The target is a bacterial PIN domain-containing protein.

Target sequence: MNHTPYPVVLDACVLYPSFLRDLLIRLGLTGLYQPKWSAIIENEWQRHLLANRTDLTEDQIQRTAMLMNKAVPDAMVTGFEPLIDSIDLPDVDDRHVAAAAVRSNAEIIVTFNLKDFLAPALDAFGIEALHPDDFG

Starting 93-residue minibinder: QSKALRELEELLEEAGGDEDELFEAVIEILESISEEEFERFVEEIFGDDPELREDYRRVKKLVKAFARKSGMDYREAMVEMRAAFLIVLLERQ

This is the structural model for those sequences.
């Protein structure tokens, strides 16, 4: 049957570096994978940029988010919030990422915080966490 | 320099039109060169930038995992990744 790209949730920390973000989005547009994110993930990288890049305005950061969602209109995951409290992860602030992955049937979460996603709860959902630096 | 690398340089200098056409043309050229040749080309055109090398290595590992999951040919996925890498580099100049 036809090849169907797998959904992959991109954690906020992976979307924060602008070059990596642009490259991952372009790769998603080629059909290699289906990028997924959420409003919570979006707000996290936006807040991080605003706090750490004094050269960027709020309007510029909001425009970036608008362009990302226009480029990949199917990336936004909604309806995952009721799942958050059921996800047993070490850091409660990371549970929303896993909830979005469950909601979107994603098999992969890409994150720089791999230790926060190495939990038996994710194995039960068939979700694998990938760290760009640590996997060889 | 190989003939393919000269053609690639000329193609990038003429870029400014249809990104889909550029992407496909870049893909065809990249199919004929090695990864080592590609990496040297990037260094010559865009400079020796440790952050770019780190980003390239990061995405290479991710694309390998994505290709495995999707059943896509690894060599094809790597060529597409390198083409995307060049296009993003060009757009940011």
């Amino acid at each position: 049957m036809n090849h169907t790209p797998y959904p992959v949730v991109l954690d906020a920390c992976v979307l924060y570096p602008s070059f990596l973000r642009d490259l991952l989005i372009r790769l998603g547009l080629t059909g290699l994978y289906q990028p997924k994110w959420s409003a919570i993930i979006e707000n996290e990288w936006q807040r991080h940029l605003l706090a750490n890049r004094t050269d960027l305005t709020e309007d510029q950061i909001q425009r970036t988010a608008m362009l990302m969602n226009k480029a990949v209109p199917d990336a936004m995951v909604t309806g995952f919030e009721p799942l958050i409290d059921s996800i047993d992860l070490p850091d409660v602030d990371d549970r929303h990422v896993a909830a979005a992955a469950v909601r979107s049937n994603a098999e992969i979460i890409v994150t720089f915080n791999l230790k926060d996603f190495l939990a038996p709860a994710l194995d039960a959902f068939g979700i694998e966490a990938l760290h760009p630096d640590d996997f060889g | 320099q190989s003939k393919a690398l000269r053609e690639l340089e000329e193609l990038l200098e003429e870029a400014g039109g249809d990104e889909d056409e550029l992407f496909e043309a870049v893909i065809e050229i990249l199919e004929s060169i090695s990864e080592e040749e590609f990496e040297r080309f990037v260094e010559e055109i865009f400079g020796d930038d440790p952050e770019l090398r780190e980003d390239y290595r990061r995405v290479k590992k991710l694309v390998k995992a994505f290709a495995r999951k999707s059943g896509m040919d690894y060599r094809e996925a790597m060529v597409e990744m390198r083409a995307a890498f060049l296009i993003v580099l060009l757009e940011r100049q």

Every structure and binding outcome here is a computational prediction, with no measurement behind it.

## Variant 1: D55I and F66V

Against the starting design, which is the first parent, D55I and F66V are predicted to leave binding essentially unchanged. Both swaps lie on binder helix 4. Isoleucine keeps the aspartate's contact with target Phe19 and adds Leu20. Valine, shorter than phenylalanine, loses target Val8, Ile108 and Val110 and rests on Leu32 and Tyr33. The changes may offset each other, or neither may matter much. The parent stays.

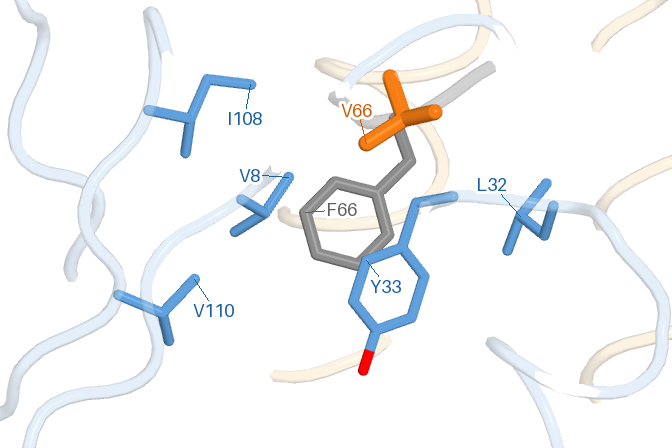
F66V is shown with the old side chain in gray, the new one in orange, and target Val8, Leu32, Tyr33, Ile108 and Val110 in blue. Only one of the repeated predictions is pictured each time, with dashes for its possible hydrogen bonds; a bond that most other predictions lack is treated as absent in the text.

## Variant 2: E54K and A77E

The variant carrying E54K and A77E roughly matches the parent in modelled binding. Lysine removes a negative charge near target Asp133 but scarcely reaches that residue. On helix 5, the longer Glu77 lies against target Leu32, which alanine only grazed. Neither swap forms a charge pair, and neither is kept.

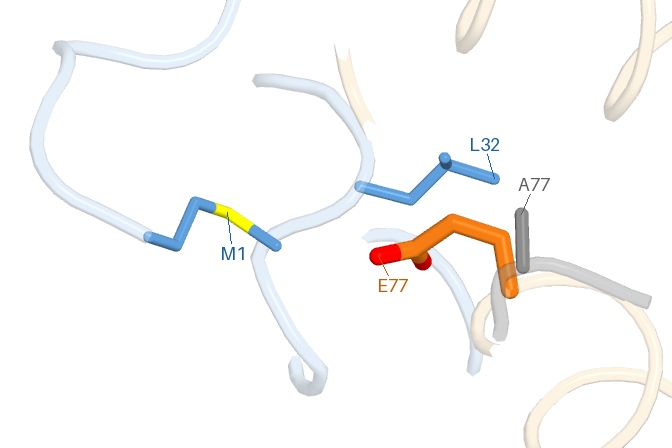
A77E is shown near target Met1 and Leu32.

## Variant 3: L52A and F66L

The predicted effect of L52A with F66L is favorable. Ala52, on helix 4, still touches target Phe19. Leu66 gives up target Val8, Ile108 and Val110, keeps Tyr33 and gains Tyr6. Between the swaps, binder Asp55 gains a hydrogen bond to the backbone of target Leu20, and binder Val59 reaches target Leu24. Smaller side chains may let the helix settle differently, although the credit cannot be divided. This variant becomes the parent.

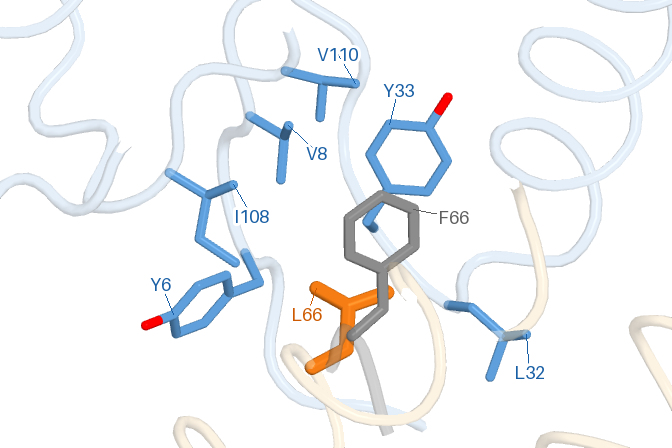
F66L is shown among target Tyr6, Val8, Leu32, Tyr33, Ile108 and Val110.

## Variant 4: D55W and L66F

Here D55W and L66F are examined, and predicted binding is diminished. Trp55 spreads over target Pro17, Phe19, Leu20 and Phe112 but forfeits the hydrogen bond to Leu20. Phe66 recovers its earlier hydrophobic neighbors and loses target Tyr6. Broader packing does not help, perhaps because these bulky rings alter how helix 4 sits. Both swaps are dropped.

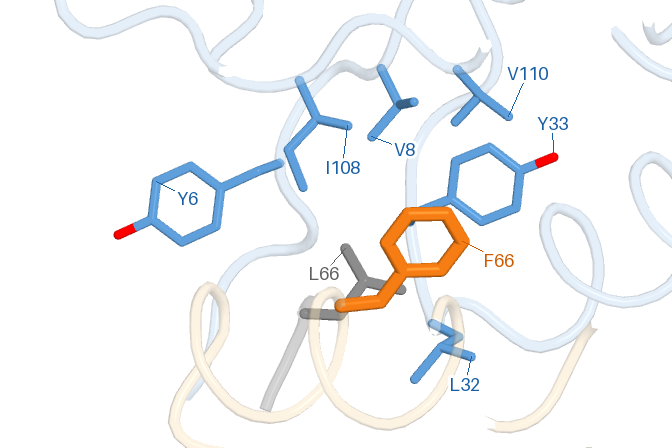
L66F is shown with target Tyr6, Val8, Leu32, Tyr33, Ile108 and Val110.

## Variant 5: R58W and E80D

R58W and E80D together appear inconsequential for computed binding. On helix 4, Trp58 trades the arginine's salt bridge with target Asp133 for packing against Val14, Leu20 and Val110. On helix 5, the shorter Asp80 lets go of target Met1, His3 and Leu32, including a hydrogen bond to His3. New hydrophobic contact may compensate for the lost polar bonds. The parent is retained.

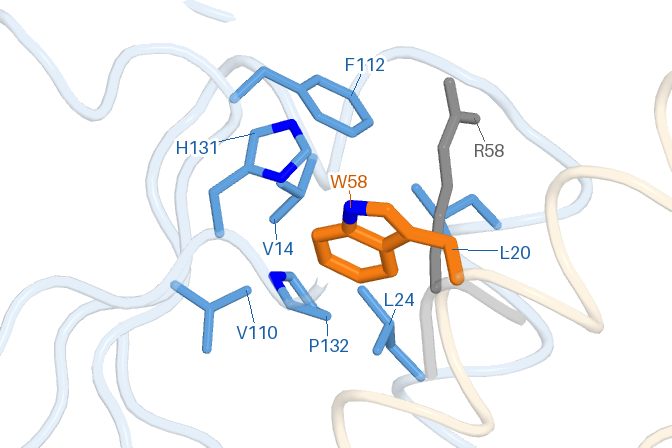
R58W is shown beside target Val14, Leu20, Val110, Phe112 and Pro132.

## Variant 6: A77E and R92Q

The variant with A77E and R92Q is predicted to bind more weakly than the parent. Position 77 touches target Leu32 with either side chain. At the end of helix 5, Gln92 keeps the arginine's packing on target Phe19 but loses its hydrogen bond to Ser18 and salt bridge with Asp22. Since A77E was tolerated in variant 2, those polar losses are the likelier cause. Neither swap is kept.

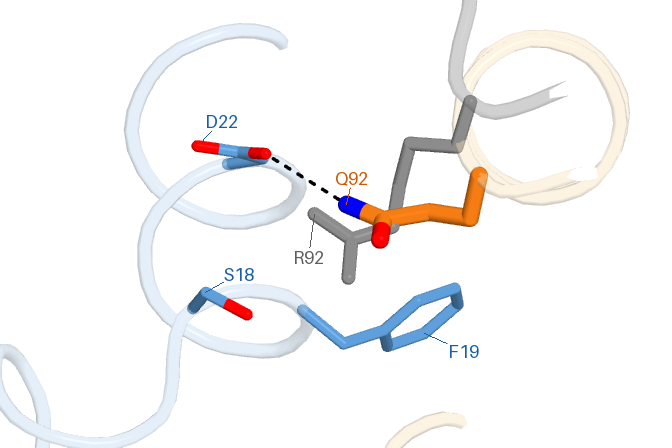
R92Q is shown facing target Ser18, Phe19 and Asp22.

## Variant 7: E54D and V59I

Relative to the parent, E54D and V59I are predicted to make a poorer binder. Asp54 withdraws from the like-charged target Asp133, which should do little harm. Ile59, also on helix 4, adds target Leu20 to the valine's contacts with Leu23 and Leu24, while binder Asp55 loses its hydrogen bond to Leu20. The extra methyl group may crowd this site, though its effect is not isolated. The parent stands.

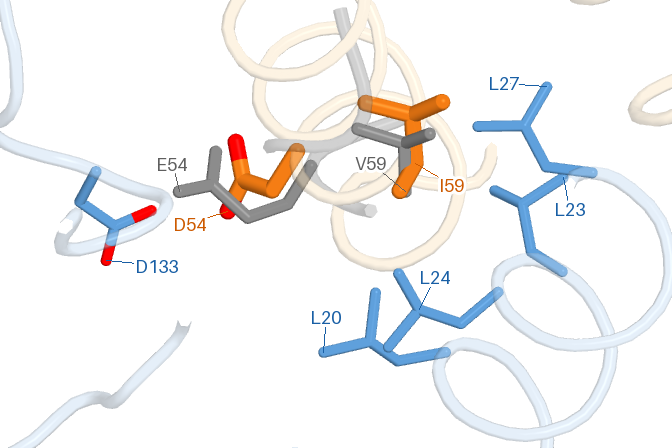
V59I and E54D are shown with target Leu20, Leu23, Leu24, Leu27 and Asp133.

## Variant 8: L62N and I87V

The variant bearing L62N and I87V falls far below the parent in modelled binding. Leu62, on helix 4, was nestled against target Tyr33, Ile108 and Leu130. Asparagine replaces that packing with a hydrogen bond to the His131 backbone. On helix 5, Val87 largely loses the isoleucine's contact with target Arg26. Putting a polar amide at a hydrophobic site is plausibly the greater cost. The variant is discarded.

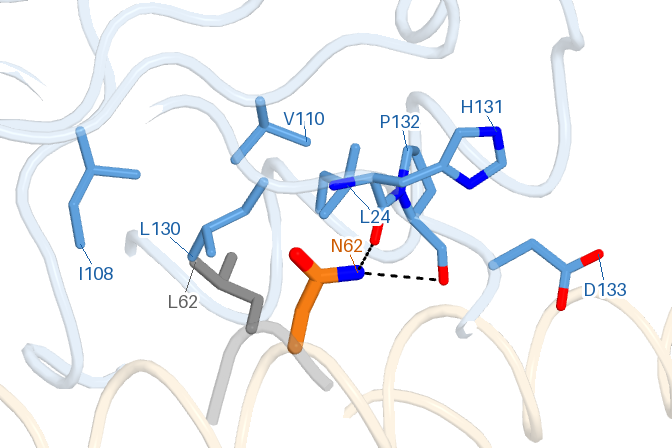
L62N is shown near target Ile108, Val110, Leu130 and His131.

## Variant 9: E19R and E76G

For E19R with E76G, the predicted effect on binding is about nil. Reversing the charge at position 19, on helix 2, breaks a salt bridge with target Arg26. Position 76, on helix 5, has no stable target contact before or after. The salt bridge therefore seems dispensable, perhaps because binder Glu91 also pairs with Arg26. The parent is unchanged.

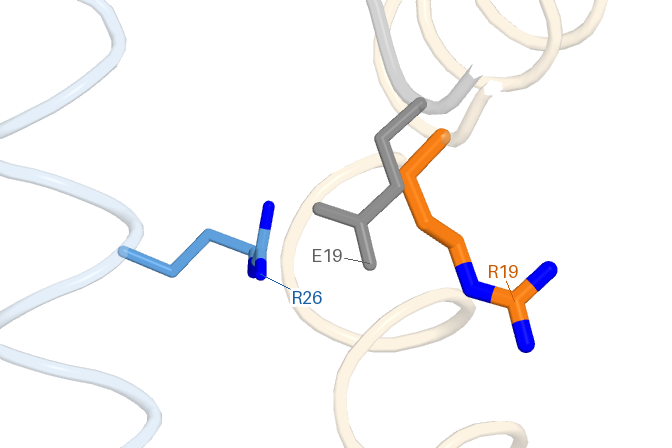
E19R is shown with target Arg26.

## Variant 10: L66F and R92H

When L66F and R92H are combined, predicted binding is largely unaffected. Phe66 again exchanges target Tyr6 for Val8, Ile108 and Val110. His92 packs against target Ser18 and Phe19 and hydrogen-bonds to Asp22, preserving a polar link that glutamine lacked. Because phenylalanine is tolerated here, suspicion for the decline in variant 4 shifts toward Trp55. Neither swap is adopted.

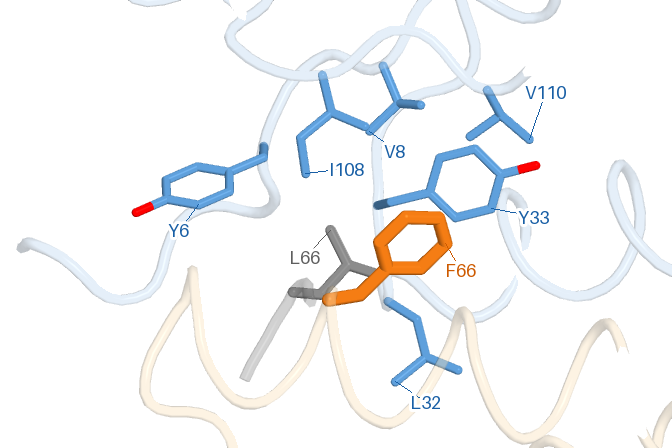
L66F is shown amid target Tyr6, Val8, Tyr33, Ile108 and Val110.

## Variant 11: E19K and L66A

E19K and L66A appear strongly detrimental to computed binding. Lys19 loses the salt bridge with target Arg26, as arginine did without apparent penalty. Ala66 loses target Tyr6 and Tyr33 and touches only Leu32. Position 66 is thus the likelier source: valine, leucine and phenylalanine all reach Tyr33, whereas alanine seems too small. The parent stays.

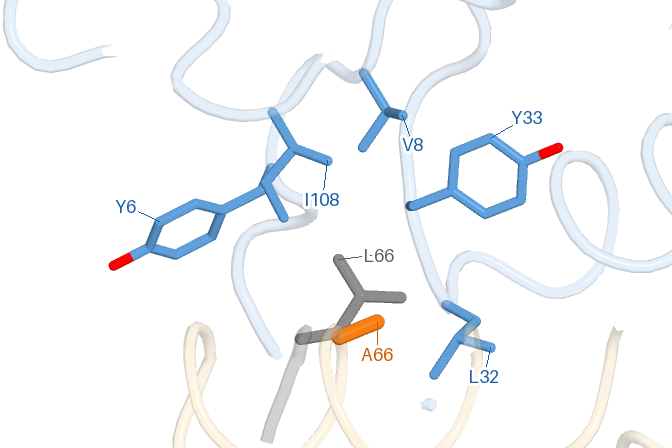
L66A is shown with target Tyr6, Val8, Leu32, Tyr33 and Ile108.

## Variant 12: F23I and K69Q

For the F23I and K69Q variant, modelled binding is weaker than the parent's. On helix 2, Ile23 loses the phenylalanine's contact with target Thr30. On helix 4, Gln69 still lies against target Tyr6 and Ile108, and its backbone hydrogen-bonds to Tyr6, but the lysine's salt bridge with Glu128 becomes a hydrogen bond. Either the lost ring or the lost charge could be responsible. Both swaps are set aside.

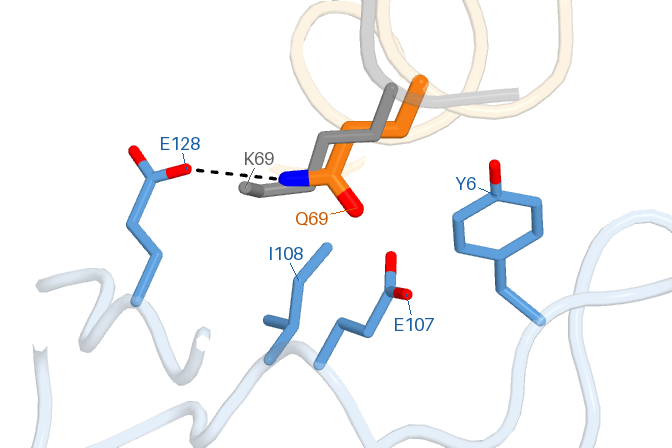
K69Q is shown beside target Tyr6, Glu107, Ile108 and Glu128.

## Variant 13: D55S and K61S

Compared with the parent, D55S and K61S are predicted to yield a better binder. Ser55 keeps the contacts with target Phe19 and Leu20, including the backbone hydrogen bond, without the aspartate's charge. Ser61 gives up target Leu130 and Phe135, moves its hydrogen bond from the backbone of His131 to that of Pro132, and packs against that proline. Binder Glu51 also gains a hydrogen bond to the target Phe19 backbone. Compact polar side chains may allow helix 4 a closer fit, though neither swap is tested alone. This variant is the new parent.

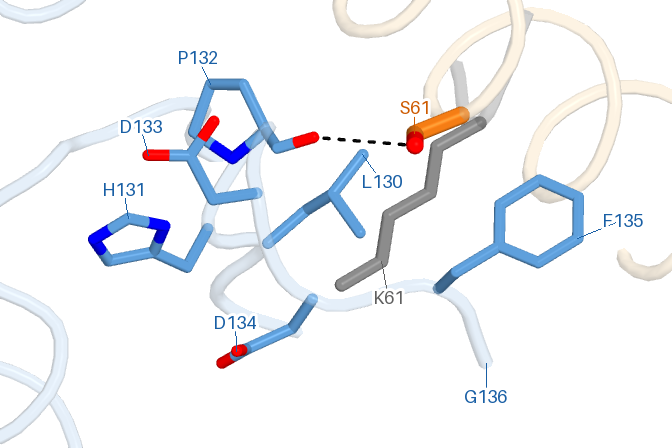
K61S is shown alongside target Leu130, His131, Pro132, Asp133 and Phe135.

## Variant 14: E54R and R57W

Carrying E54R and R57W, the binder roughly equals the parent in predicted binding. Arg54 removes the like-charge pairing with target Asp133 but finds no lasting partner. Trp57, a turn further along helix 4, exchanges a salt bridge with Asp133 for packing on target Phe135. As in variant 2, a positive charge at position 54 brings no evident gain. The parent is kept.

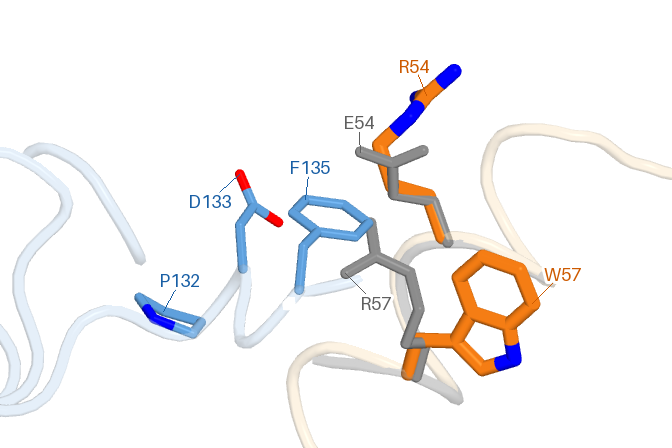
R57W and E54R are shown with target Pro132, Asp133 and Phe135.

## Variant 15: S55W and K69I

The computed effect of S55W with K69I is strongly unfavorable. Trp55 again covers target Pro17, Phe19, Leu20 and Phe112 at the expense of the Leu20 hydrogen bond, and binder Glu51 loses its bond to Phe19. Ile69 retains target Tyr6 and Ile108 but cannot pair with Glu128. Both changes echo earlier weakened variants, so both may contribute. Neither is carried forward.

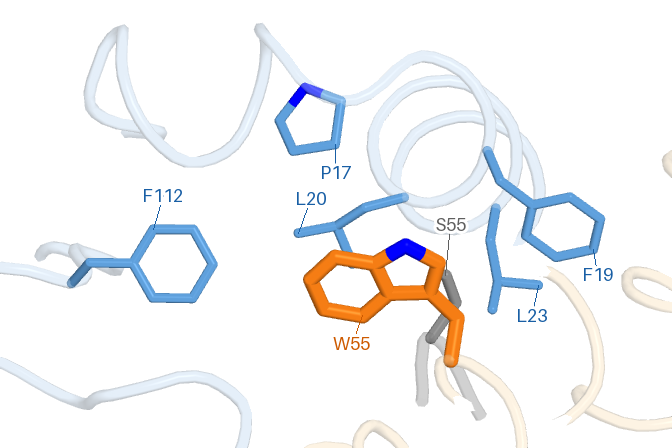
S55W is shown against target Pro17, Phe19, Leu20, Leu23 and Phe112.

## Variant 16: E80N and F85L

With E80N and F85L, predicted binding is greatly diminished. Asn80 loses target Met1 and the hydrogen bonds to His3 and Thr30, merely resting against Thr30. Leu85, also on helix 5, still touches target Phe19 and Leu23, but binder Glu51 and Ser55 lose their bonds to the target backbone nearby. Since shortening position 80 was tolerated in variant 5, the missing ring may matter more, although the missing charge cannot be excluded. The parent stands.

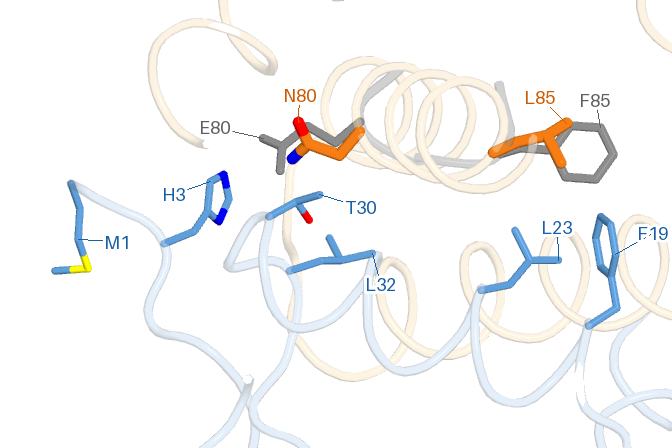
E80N and F85L are shown with target Met1, His3, Phe19, Leu23 and Thr30.

## Variant 17: V59G and R92H

V59G and R92H appear to make little difference to modelled binding. His92 again hydrogen-bonds to target Asp22 in place of the salt bridge. Gly59 surrenders most of the valine's packing on target Leu23 and Leu24, and binder Glu51 and Ser55 lose their bonds to the target backbone. The contacts do not explain this tolerance, which cautions against treating those bonds as essential. The parent is retained.

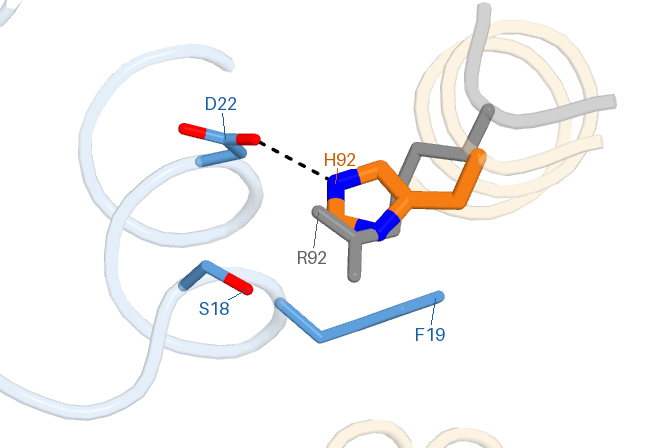
R92H is shown next to target Ser18, Phe19 and Asp22.

## The resulting design

The best design is variant 13, which carries L52A, D55S, K61S and F66L. It is predicted to bind far better than the starting design, with a confidently modelled interface.

Final sequence: QSKALRELEELLEEAGGDEDELFEAVIEILESISEEEFERFVEEIFGDDPEARESYRRVKSLVKALARKSGMDYREAMVEMRAAFLIVLLERQ

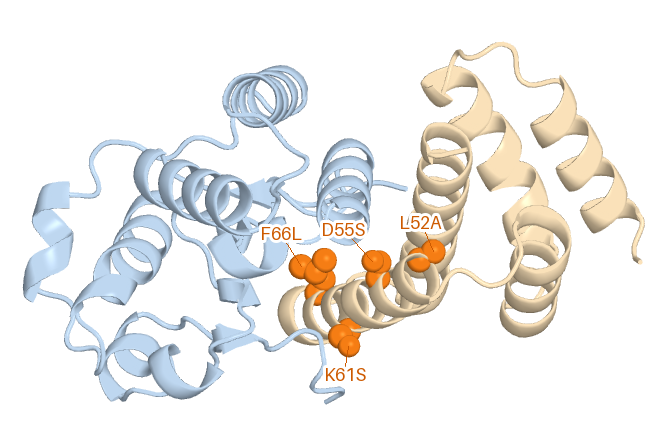
The final complex is shown with the target in pale blue, the binder in pale orange, and side chains that differ from the start as orange spheres.

## What the predictions favor

Binder helices 4 and 5 carry the interface. The predictions favor hydrophobic side chains at positions 62 and 66, with leucine at both meeting target Tyr33 and, respectively, Leu130 and Tyr6. They also favor keeping Phe85, which covers target Phe19 and Leu23 together with the untested Val88. Small residues suit other sites on helix 4: alanine at 52, and serines at 55 and 61 that can hydrogen-bond to the target backbone.

Among polar contacts, the predictions support lysine at binder position 69, opposite target Glu128, and arginine or histidine at 92, opposite Asp22. The charges at binder positions 19, 54, 57 and 58 seem more negotiable.

Because the swaps come in pairs, individual attributions remain inferences. With that limit, the predictions argue against tryptophan at 55, isoleucine at 59, asparagine at 62, alanine at 66, an uncharged residue at 69, glutamine at 92, and giving up the aromatic ring at 85 or possibly 23.